Side-chain replacements in a minibinder for a Eubacteriales metal-binding protein

The starting design is a helical minibinder of 67 residues. It sits mainly against loops of its target, a metal-binding protein (possibly a single domain of it) from Eubacteriales Family XIII. Incertae Sedis.

Target sequence: MRIEEYKARIPVVEYIENFVDVDKFEDYCRECKNWERVWSCPPFKFDPIDYWAQYDRFFVLGYKIFLETEEEKSNWEKSLADAKKKMMDYLFEMELMYIGGVSLAPGNCKICAEKEAIIIDDNSYCTRANEEPCKHPEKMRYSIEALGGDVSKTAADLLDLELKWGKNGELPEYFVLVGGLIYSDKAFM

Starting design: MTAEERRQLQELMDSGISYNKAVFLGFLELGEGMREKYERYRRMSRRERFELRQELIRAFLRRRFRR

Computed backbone of the complex, before any changes:
Amino acid sequence: MRIEEYKARIPVVEYIENFVDVDKFEDYCRECKNWERVWSCPPFKFDPIDYWAQYDRFFVLGYKIFLETEEEKSNWEKSLADAKKKMMDYLFEMELMYIGGVSLAPGNCKICAEKEAIIIDDNSYCTRANEEPCKHPEKMRYSIEALGGDVSKTAADLLDLELKWGKNGELPEYFVLVGGLIYSDKAFM
Amino acid sequence: MTAEERRQLQELMDSGISYNKAVFLGFLELGEGMREKYERYRRMSRRERFELRQELIRAFLRRRFRR
């Protein structure tokens, strides 16, 4: 598996103005099976705009991922989970440099599904479905799209990176993961 | 954390305050010298840092929910 990294920085005020549309992306999320069943997914009791507005800067991180072997391609879900883990390990280390800063994950939370050895897009093991507190609050992160961010526009405009979709059960030429870190200018780091 | 503390933390996060922000707010309540306190925190082991974050969050929750 080969990963190419793409990075950008943008003031949160500018990102909200040009890349965030909560109502539009909430409509997409409403049709997802994870709606109200995963802690990292909408609906939220807070206003996503207010969540973004707690921070001053957004560091955007993109991975362009090429699966190289037939094993990687036949197990593409696991391959993407491995790539997501690499991105989150990097971002969690960045959080130590920016007190109070928080990562945004490249997709919905799958921590509890993965602990049950389920790596497909099935989050039935998340405690939100039973109205129980998150088991891993220290690692659960919201995604850009869950907070209303336009991931396609973010990748295209800030990273010069086009998202690709698979067709008729065929894998795309490459996969894209987009995450980042939101933080404050006045952090004592 | 107790079951009650877990529910309180979830209520806090549902209000839009991340786990990391709750830790940061706990540091602020320690008063002046926060930079020095954070420098000591960074030198701790991963286990020590986790335990301190839990203690800071518990203390913040007690004040926030008047326990």
């Amino acid at each position: 598996m080969r990963i190419e990294e793409y990075k950008a920085r943008i003031p949160v005020v500018e990102y909200i103005e040009n890349f965030v549309d909560v109502d539009k992306f909430e409509d997409y999320c409403r049709e997802c099976k994870n709606w109200e069943r995963v802690w990292s997914c909408p609906p939220f009791k807070f206003d996503p705009i207010d969540y973004w507005a707690q921070y001053d800067r957004f560091f955007v991180l993109g991975y362009k991922i090429f699966l190289e072997t037939e094993e990687e391609k036949s197990n593409w879900e696991k391959s993407l989970a491995d790539a997501k883990k690499k991105m989150m390990d990097y971002l969690f280390e960045m959080e130590l440099m920016y007190i109070g800063g928080v990562s945004l994950a490249p997709g919905n939370c799958k921590i509890c599904a993965e602990k049950e050895a389920i790596i497909i897009d099935d989050n039935s093991y998340c405690t939100r479905a039973n109205e129980e507190p998150c088991k891993h609050p220290e690692k659960m992160r919201y995604s850009i799209e869950a907070l209303g961010g336009d991931v396609s526009k973010t990748a295209a405009d800030l990273l010069d990176l086009e998202l690709k979709w698979g067709k008729n059960g065929e894998l795309p030429e490459y996969f894209v993961l987009v995450g980042g870190l939101i933080y404050s200018d006045k952090a004592f780091m | 954390m107790t079951a009650e503390e877990r529910r309180q933390l979830q209520e806090l996060m549902d209000s839009g305050i991340s786990y990391n922000k709750a830790v940061f707010l706990g540091f602020l309540e320690l008063g002046e010298g926060m930079r020095e306190k954070y420098e000591r925190y960074r030198r701790m082991s991963r286990r020590e840092r986790f335990e301190l974050r839990q203690e800071l969050i518990r203390a913040f929750l007690r004040r926030r929910f008047r326990r």

The binder's first helix lies along target Pro133 and Pro137 and forms a salt bridge with target Lys45. The following loop and second helix hydrogen-bond to target Gln54, Glu95 and Gly101, while the second and third helices meet at target Ile99. All structures and outcomes here are computed predictions, and nothing has been measured. Each step modifies the current lead, initially the starting design, and is compared with it. Replacements always refer to the binder.

Step 1. Swap in Asp14Glu, Gly16Met and Ser18Val, and the design ends up a far weaker predicted binder. In the lead, Asp14 pairs with target Lys45, the Gly16 backbone hydrogen-bonds to target Gln54, and Ser18 rests against target Val102. The variant cannot be placed reliably, so its contacts are unknown and the loss cannot be assigned to one replacement.

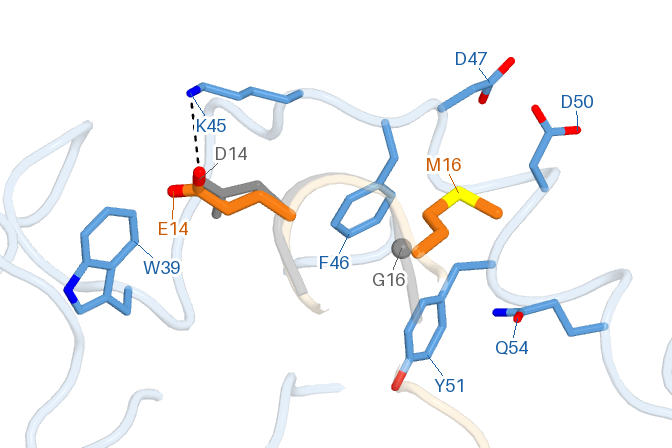
Gly16Met and Asp14Glu near target Lys45, Phe46 and Gln54, with old side chains gray, new ones orange and target residues blue. Dashes in these pictures mark polar contacts in a single prediction; the discussion ignores those that don't recur across predictions.

Step 2. If the binder takes on Gly16Glu alone, its engagement with the target will likely be severely impaired. No dependable binding position emerges. Glycine fits tight spaces and allows backbone angles that other residues resist, so the loop may need it to present its backbone to target Gln54. This would also fit step 1.

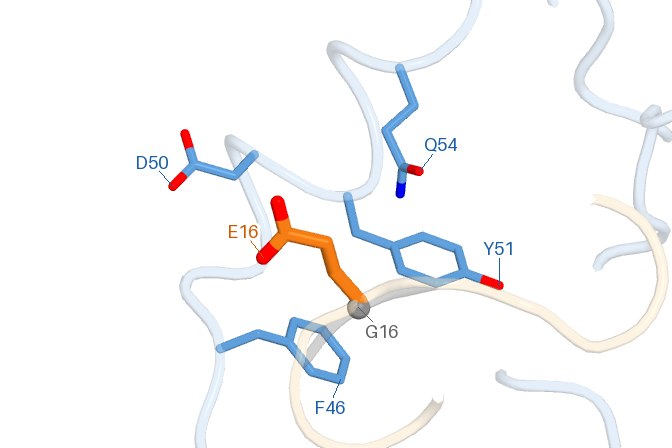
Gly16Glu beside target Phe46, Asp50, Tyr51 and Gln54.

Step 3. Under Leu9His, Gly16Arg and Tyr19Arg, predicted affinity goes down sharply, and placement is again uncertain. Leu9 and Tyr19 both cover target Pro137 in the lead, and Tyr19 also meets target Glu138. More polar side chains may suit the proline ring poorly, although losing Gly16 could be enough to explain the result.

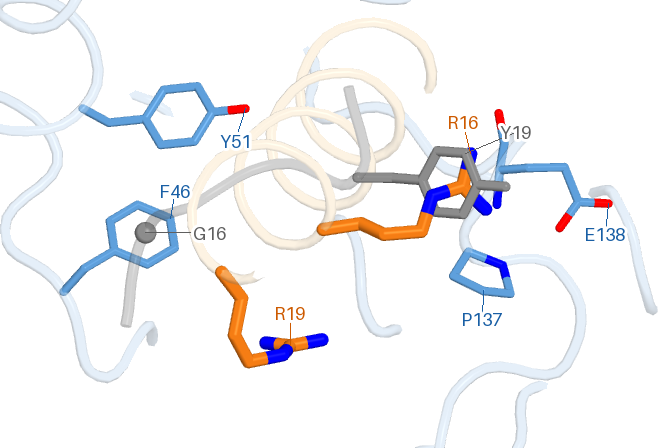
Tyr19Arg and Gly16Arg, overlaid on the earlier pose, with target Phe46, Tyr51, Pro137 and Glu138.

Step 4. The replacement examined here is Asn20His: modelled binding worsens. In the second helix, Asn20 hydrogen-bonds to target Glu95 and the backbone of target Gly101. Histidine still lies against Glu95 but makes neither bond, suggesting that the site depends on the size and geometry of the small amide.

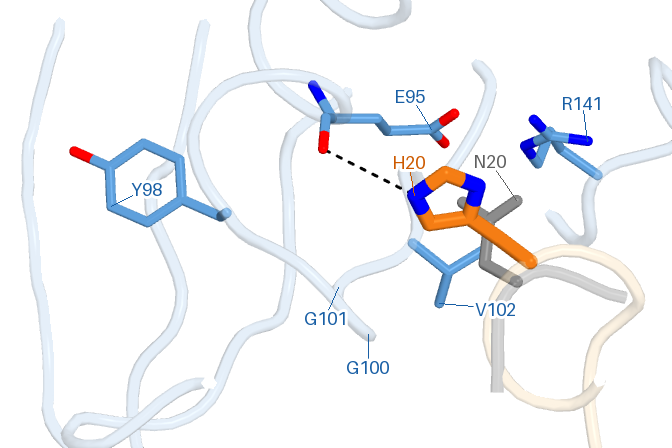
Asn20His among target Glu95, Gly100, Gly101 and Arg141.

Step 5. With Lys21Pro, Arg35Glu and Tyr38Val swapped in, the design is expected to bind more weakly. The hydrogen bonds from these positions to target Gln54 and the backbones of target Phe188 and Leu96 disappear. The binder shifts, gaining first-helix contacts with target Lys135 and Pro137 but losing the Asn20 bond to target Glu95 and the Phe24 contact with target Ile99. Proline may distort the second helix, though its effect is not isolated.

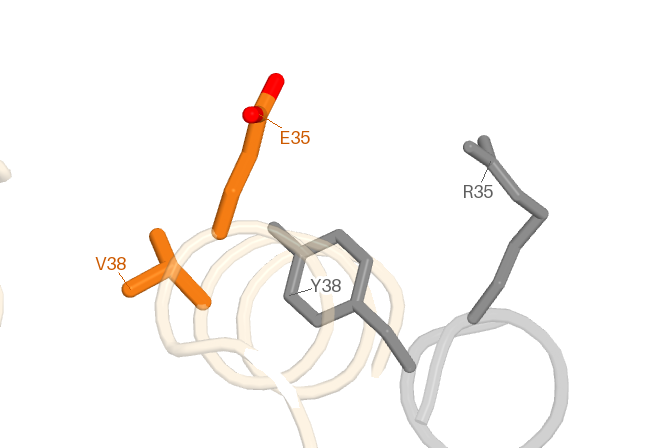
Tyr38Val and Arg35Glu, with the old binder overlaid on the new pose and no target residue near enough to draw.

Step 6. If the binder acquires Gln10Tyr, Lys21Asp and Arg42His, engagement will likely be greatly reduced. No reliable arrangement is found. In the lead, Gln10 fits against target Trp39 and Pro133 and hydrogen-bonds to the backbone of target Cys134, Lys21 bonds to target Gln54, and Arg42 only grazes target Leu96. A bulky ring at 10 or a short acid at 21 could each disrupt these bonds.

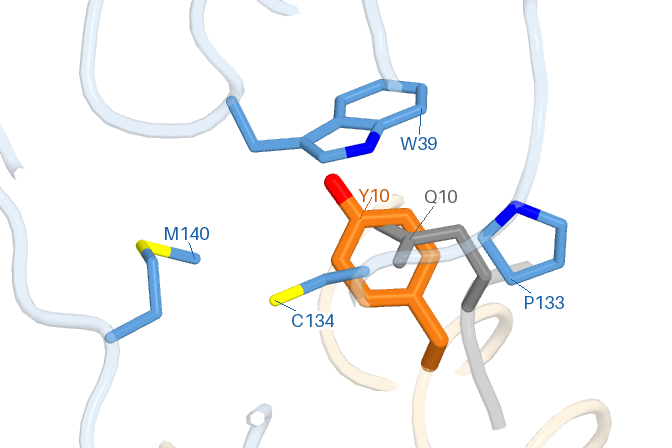
Gln10Tyr beside target Trp39, Pro133, Cys134 and Met140.

Step 7. Under Gln10Val, Ser18Tyr and Tyr19Met, computed affinity falls steeply, and the binder's position is unresolved. Valine has no side-chain group for hydrogen bonding to target Cys134, tyrosine may crowd the space Ser18 occupies by target Val102, and methionine removes the ring lying over target Pro137. Any of these could contribute.

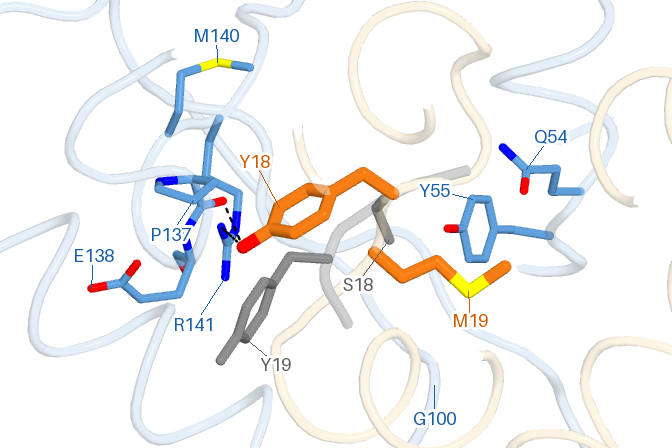
Ser18Tyr and Tyr19Met near target Tyr55, Pro137, Glu138 and Arg141.

Step 8. This step concerns Leu9Arg: predicted binding deteriorates markedly. The variant has no trustworthy placement, whereas Leu9 sits against target Pro137. A long, charged side chain is probably a poor partner for that nonpolar ring, which is consistent with the histidine variant in step 3.

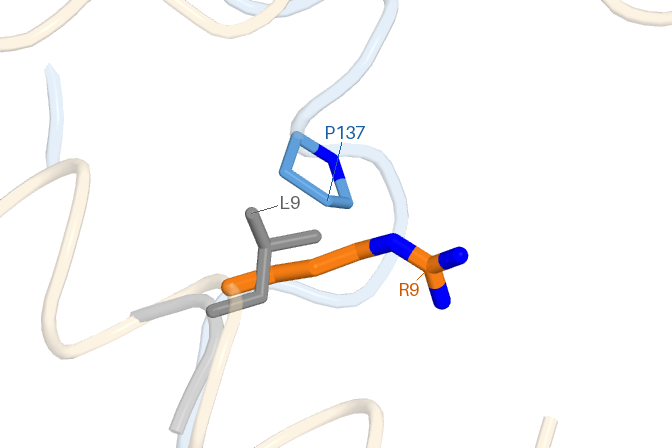
Leu9Arg next to target Pro137.

Step 9. Swap in Tyr38Val by itself and the design ends up a stronger predicted binder. Valine gives up the tyrosine's hydrogen bond to the backbone of target Leu96 but keeps contact with target Ile99. Binder Tyr41 now also reaches Ile99, and binder Arg42 lies against target Met97 and bonds to its backbone. The smaller residue may let the third helix settle more closely, a benefit apparently masked in step 5. This variant becomes the current lead.

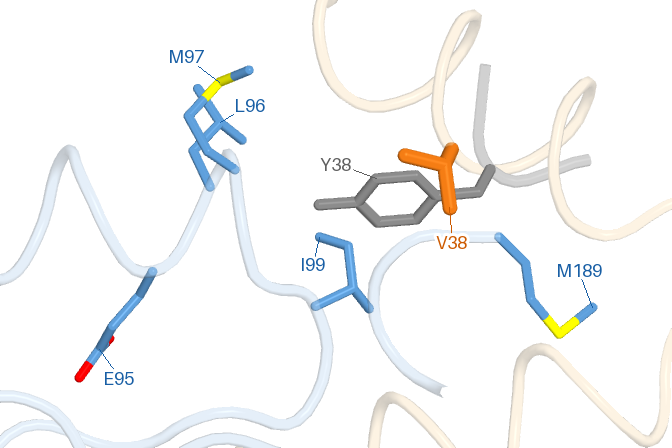
Tyr38Val facing target Leu96, Met97 and Ile99.

Step 10. If the binder takes on Arg6Met, its engagement will likely be preserved. Methionine retains the first-helix contact with target Pro133 and adds target Pro137. Arginine's charge therefore seems dispensable here, but the extra contact brings no clear gain, and the current lead is unchanged.

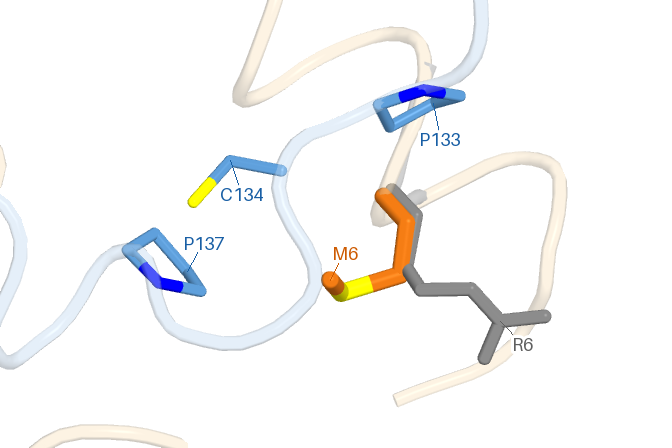
Arg6Met alongside target Pro133, Cys134 and Pro137.

Step 11. Under Lys21Met, predicted affinity goes down. Methionine leans on target Tyr55 but cannot replace the lysine's hydrogen bond to target Gln54. Binder Arg42 also loses a bond to the backbone of target Leu96, and binder Phe50 leaves target Glu138. The lysine's polar tip may help hold the wider interface in register.

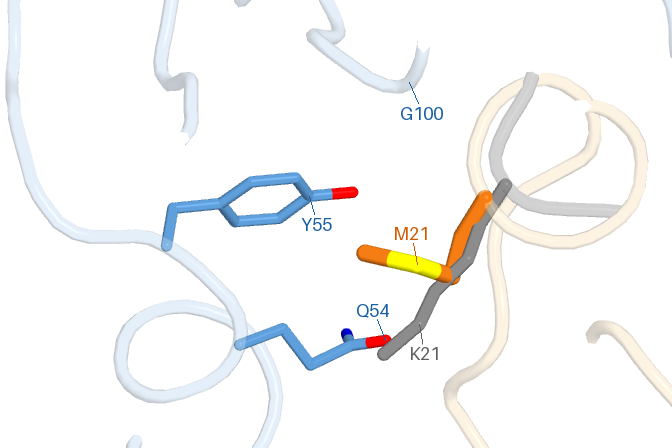
Lys21Met near target Gln54, Tyr55 and Gly100.

Step 12. Here the replacement is Phe24Ala: modelled binding worsens greatly. The phenylalanine ring covers target Ile99 and Gly100, which alanine scarcely reaches, and binder Val38 loses its hold on Ile99 too. The ring appears to support a hydrophobic cluster shared by the second and third helices.

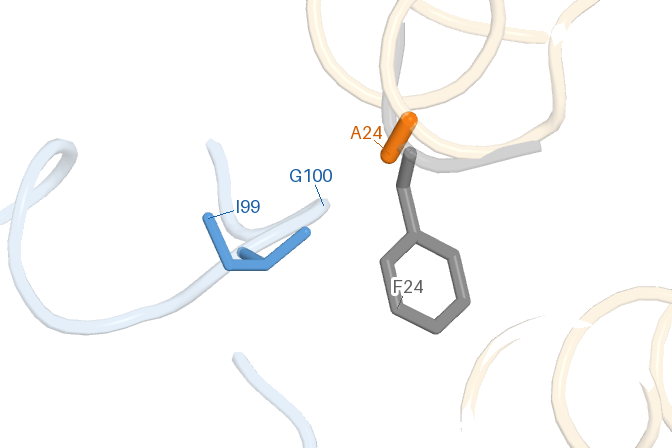
Phe24Ala opposite target Ile99 and Gly100.

Step 13. Introduce Leu9Val, Asn20Phe and Lys21Glu, and the result is a much weaker predicted binder. Valine loses target Pro137, phenylalanine forfeits the hydrogen bonds to target Glu95 and Gly101, and glutamate makes no lasting contact. The binder moves, pulling Ser18 and Phe24 off their target partners. New links from binder Tyr41 to target Gln54 and binder Arg46 to target Asp56 evidently do not compensate.

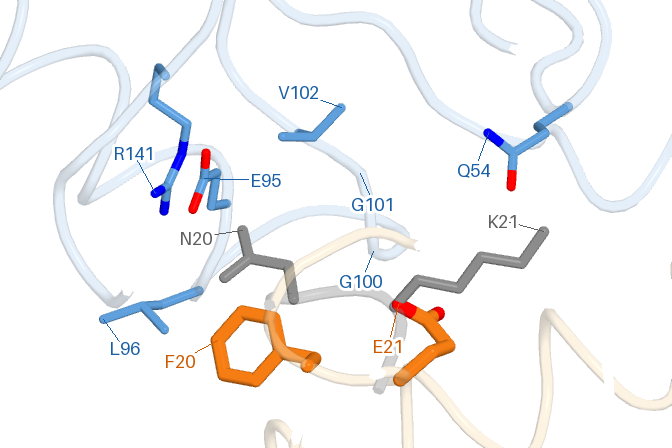
Asn20Phe and Lys21Glu near target Gln54, Glu95, Gly101 and Arg141.

Step 14. If the binder adopts Ser15Ala, engagement will likely be severely impaired. Both serine and alanine only brush target Phe46, so direct contacts do not explain the result. The binder nevertheless shifts, separating its Tyr41, Arg42 and Arg49 from interactions with target Ile99, Met97 and Leu96, respectively. The serine hydroxyl might stabilize the end of the first helix.

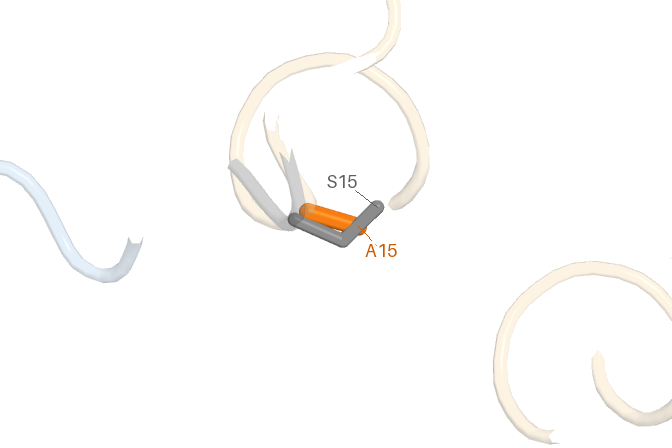
Ser15Ala, with no target residue close enough to be shown.

Step 15. Under Leu9Trp, Met13Ile and Tyr19Arg, expected affinity drops substantially. Tryptophan and isoleucine both keep target Pro137, and isoleucine adds target Met140, but arginine retains only target Glu138. Despite some gains elsewhere, binder Ser18, Lys21 and Val38 lose their interactions with target Val102, Gln54 and Ile99. Reshaping the group around Pro137 may disturb distant contacts, though no single replacement can be blamed.

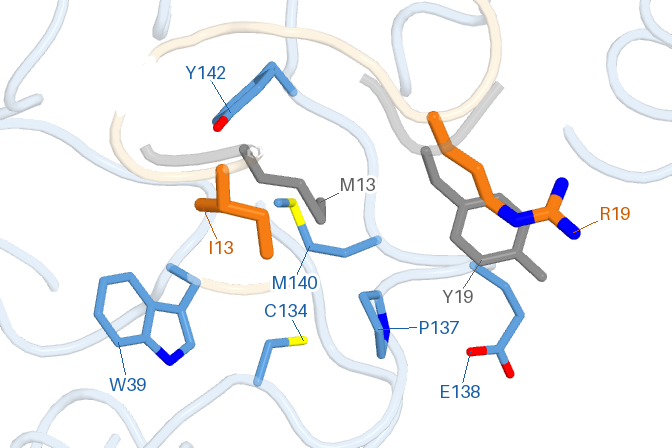
Met13Ile and Tyr19Arg around target Pro137, Glu138 and Met140.

Step 16. The replacements considered here are Arg6Met, Arg35Glu and Lys37Gln: predicted binding improves. Met6 again spans target Pro133 and Pro137. In the third helix, Glu35 rests against target Phe188, whereas Arg35 only skimmed target Met189, and position 37 makes no steady contact before or after. Since Arg6Met alone was neutral, the gain may come from the other two or from the combination. All three are carried into the current lead.

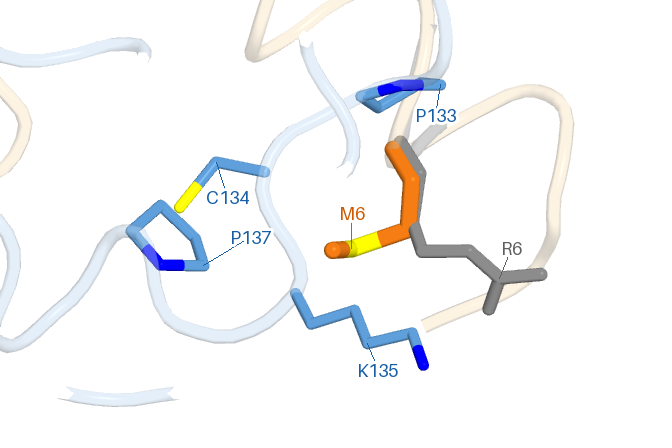
Arg6Met beside target Pro133, Lys135 and Pro137.

Step 17. Swap in Ser15Ala, Lys21Met and Arg64Val, and the design ends up a far weaker predicted binder. Ala15 remains marginal to target Phe46, Met21 trades the bond to target Gln54 for contact with target Gly100, and position 64 stays off the interface. The binder shifts, bringing its fourth helix to target Gln54 and Ile99 while its Met6, Asn20 and Phe24 lose contacts. The first two replacements were each unfavorable alone and probably account for much of the loss. The current lead is kept.

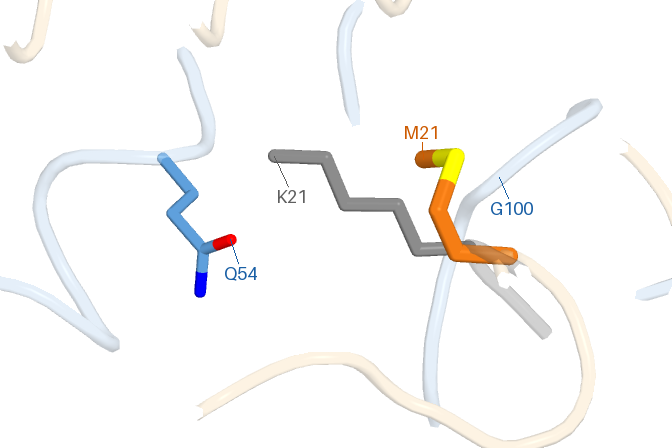
Lys21Met near target Gln54 and Gly100.

The best design overall comes from step 16 and carries Arg6Met, Arg35Glu, Lys37Gln and Tyr38Val. It is predicted to bind far better than the starting design, with a confidently modelled interface.

Final design: MTAEEMRQLQELMDSGISYNKAVFLGFLELGEGMEEQVERYRRMSRRERFELRQELIRAFLRRRFRR

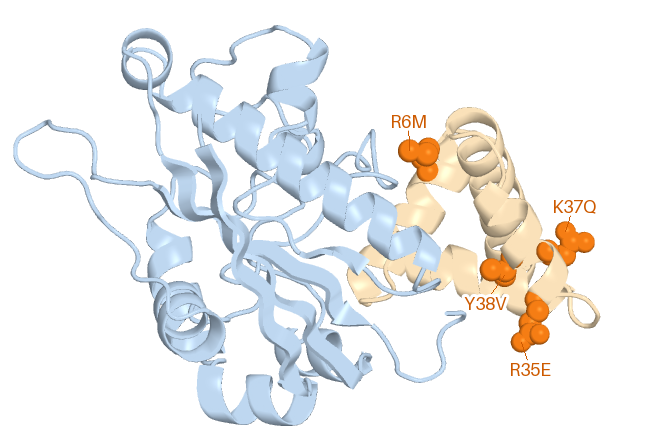
The final complex, with the target pale blue, the binder pale orange and side chains that differ from the start as orange spheres.

The predictions favor a binder that covers two nonpolar patches on this target. At target Pro133 and Pro137, they favor leucine at binder position 9, flanked by Met13 and Tyr19, while position 6 accepts methionine or arginine. Around target Leu96, Met97, Ile99 and Phe188, they favor an aromatic ring at 24 and compact valine over tyrosine at 38, with binder Tyr41 and Arg42 reaching the target alongside.

Between these patches, the predictions favor specific polar contacts: binder Asn20 with target Glu95 and Gly101, and binder Lys21 and the Gly16 backbone with target Gln54. Binder Gln10, bonded to the target Cys134 backbone, and Asp14, paired with target Lys45, also seem worth keeping, although neither is tested alone. The changes to avoid, according to these models, are a charged residue at 9, alanine at 15, a side chain at 16, a ring at 20, a nonpolar residue at 21 and a small residue at 24.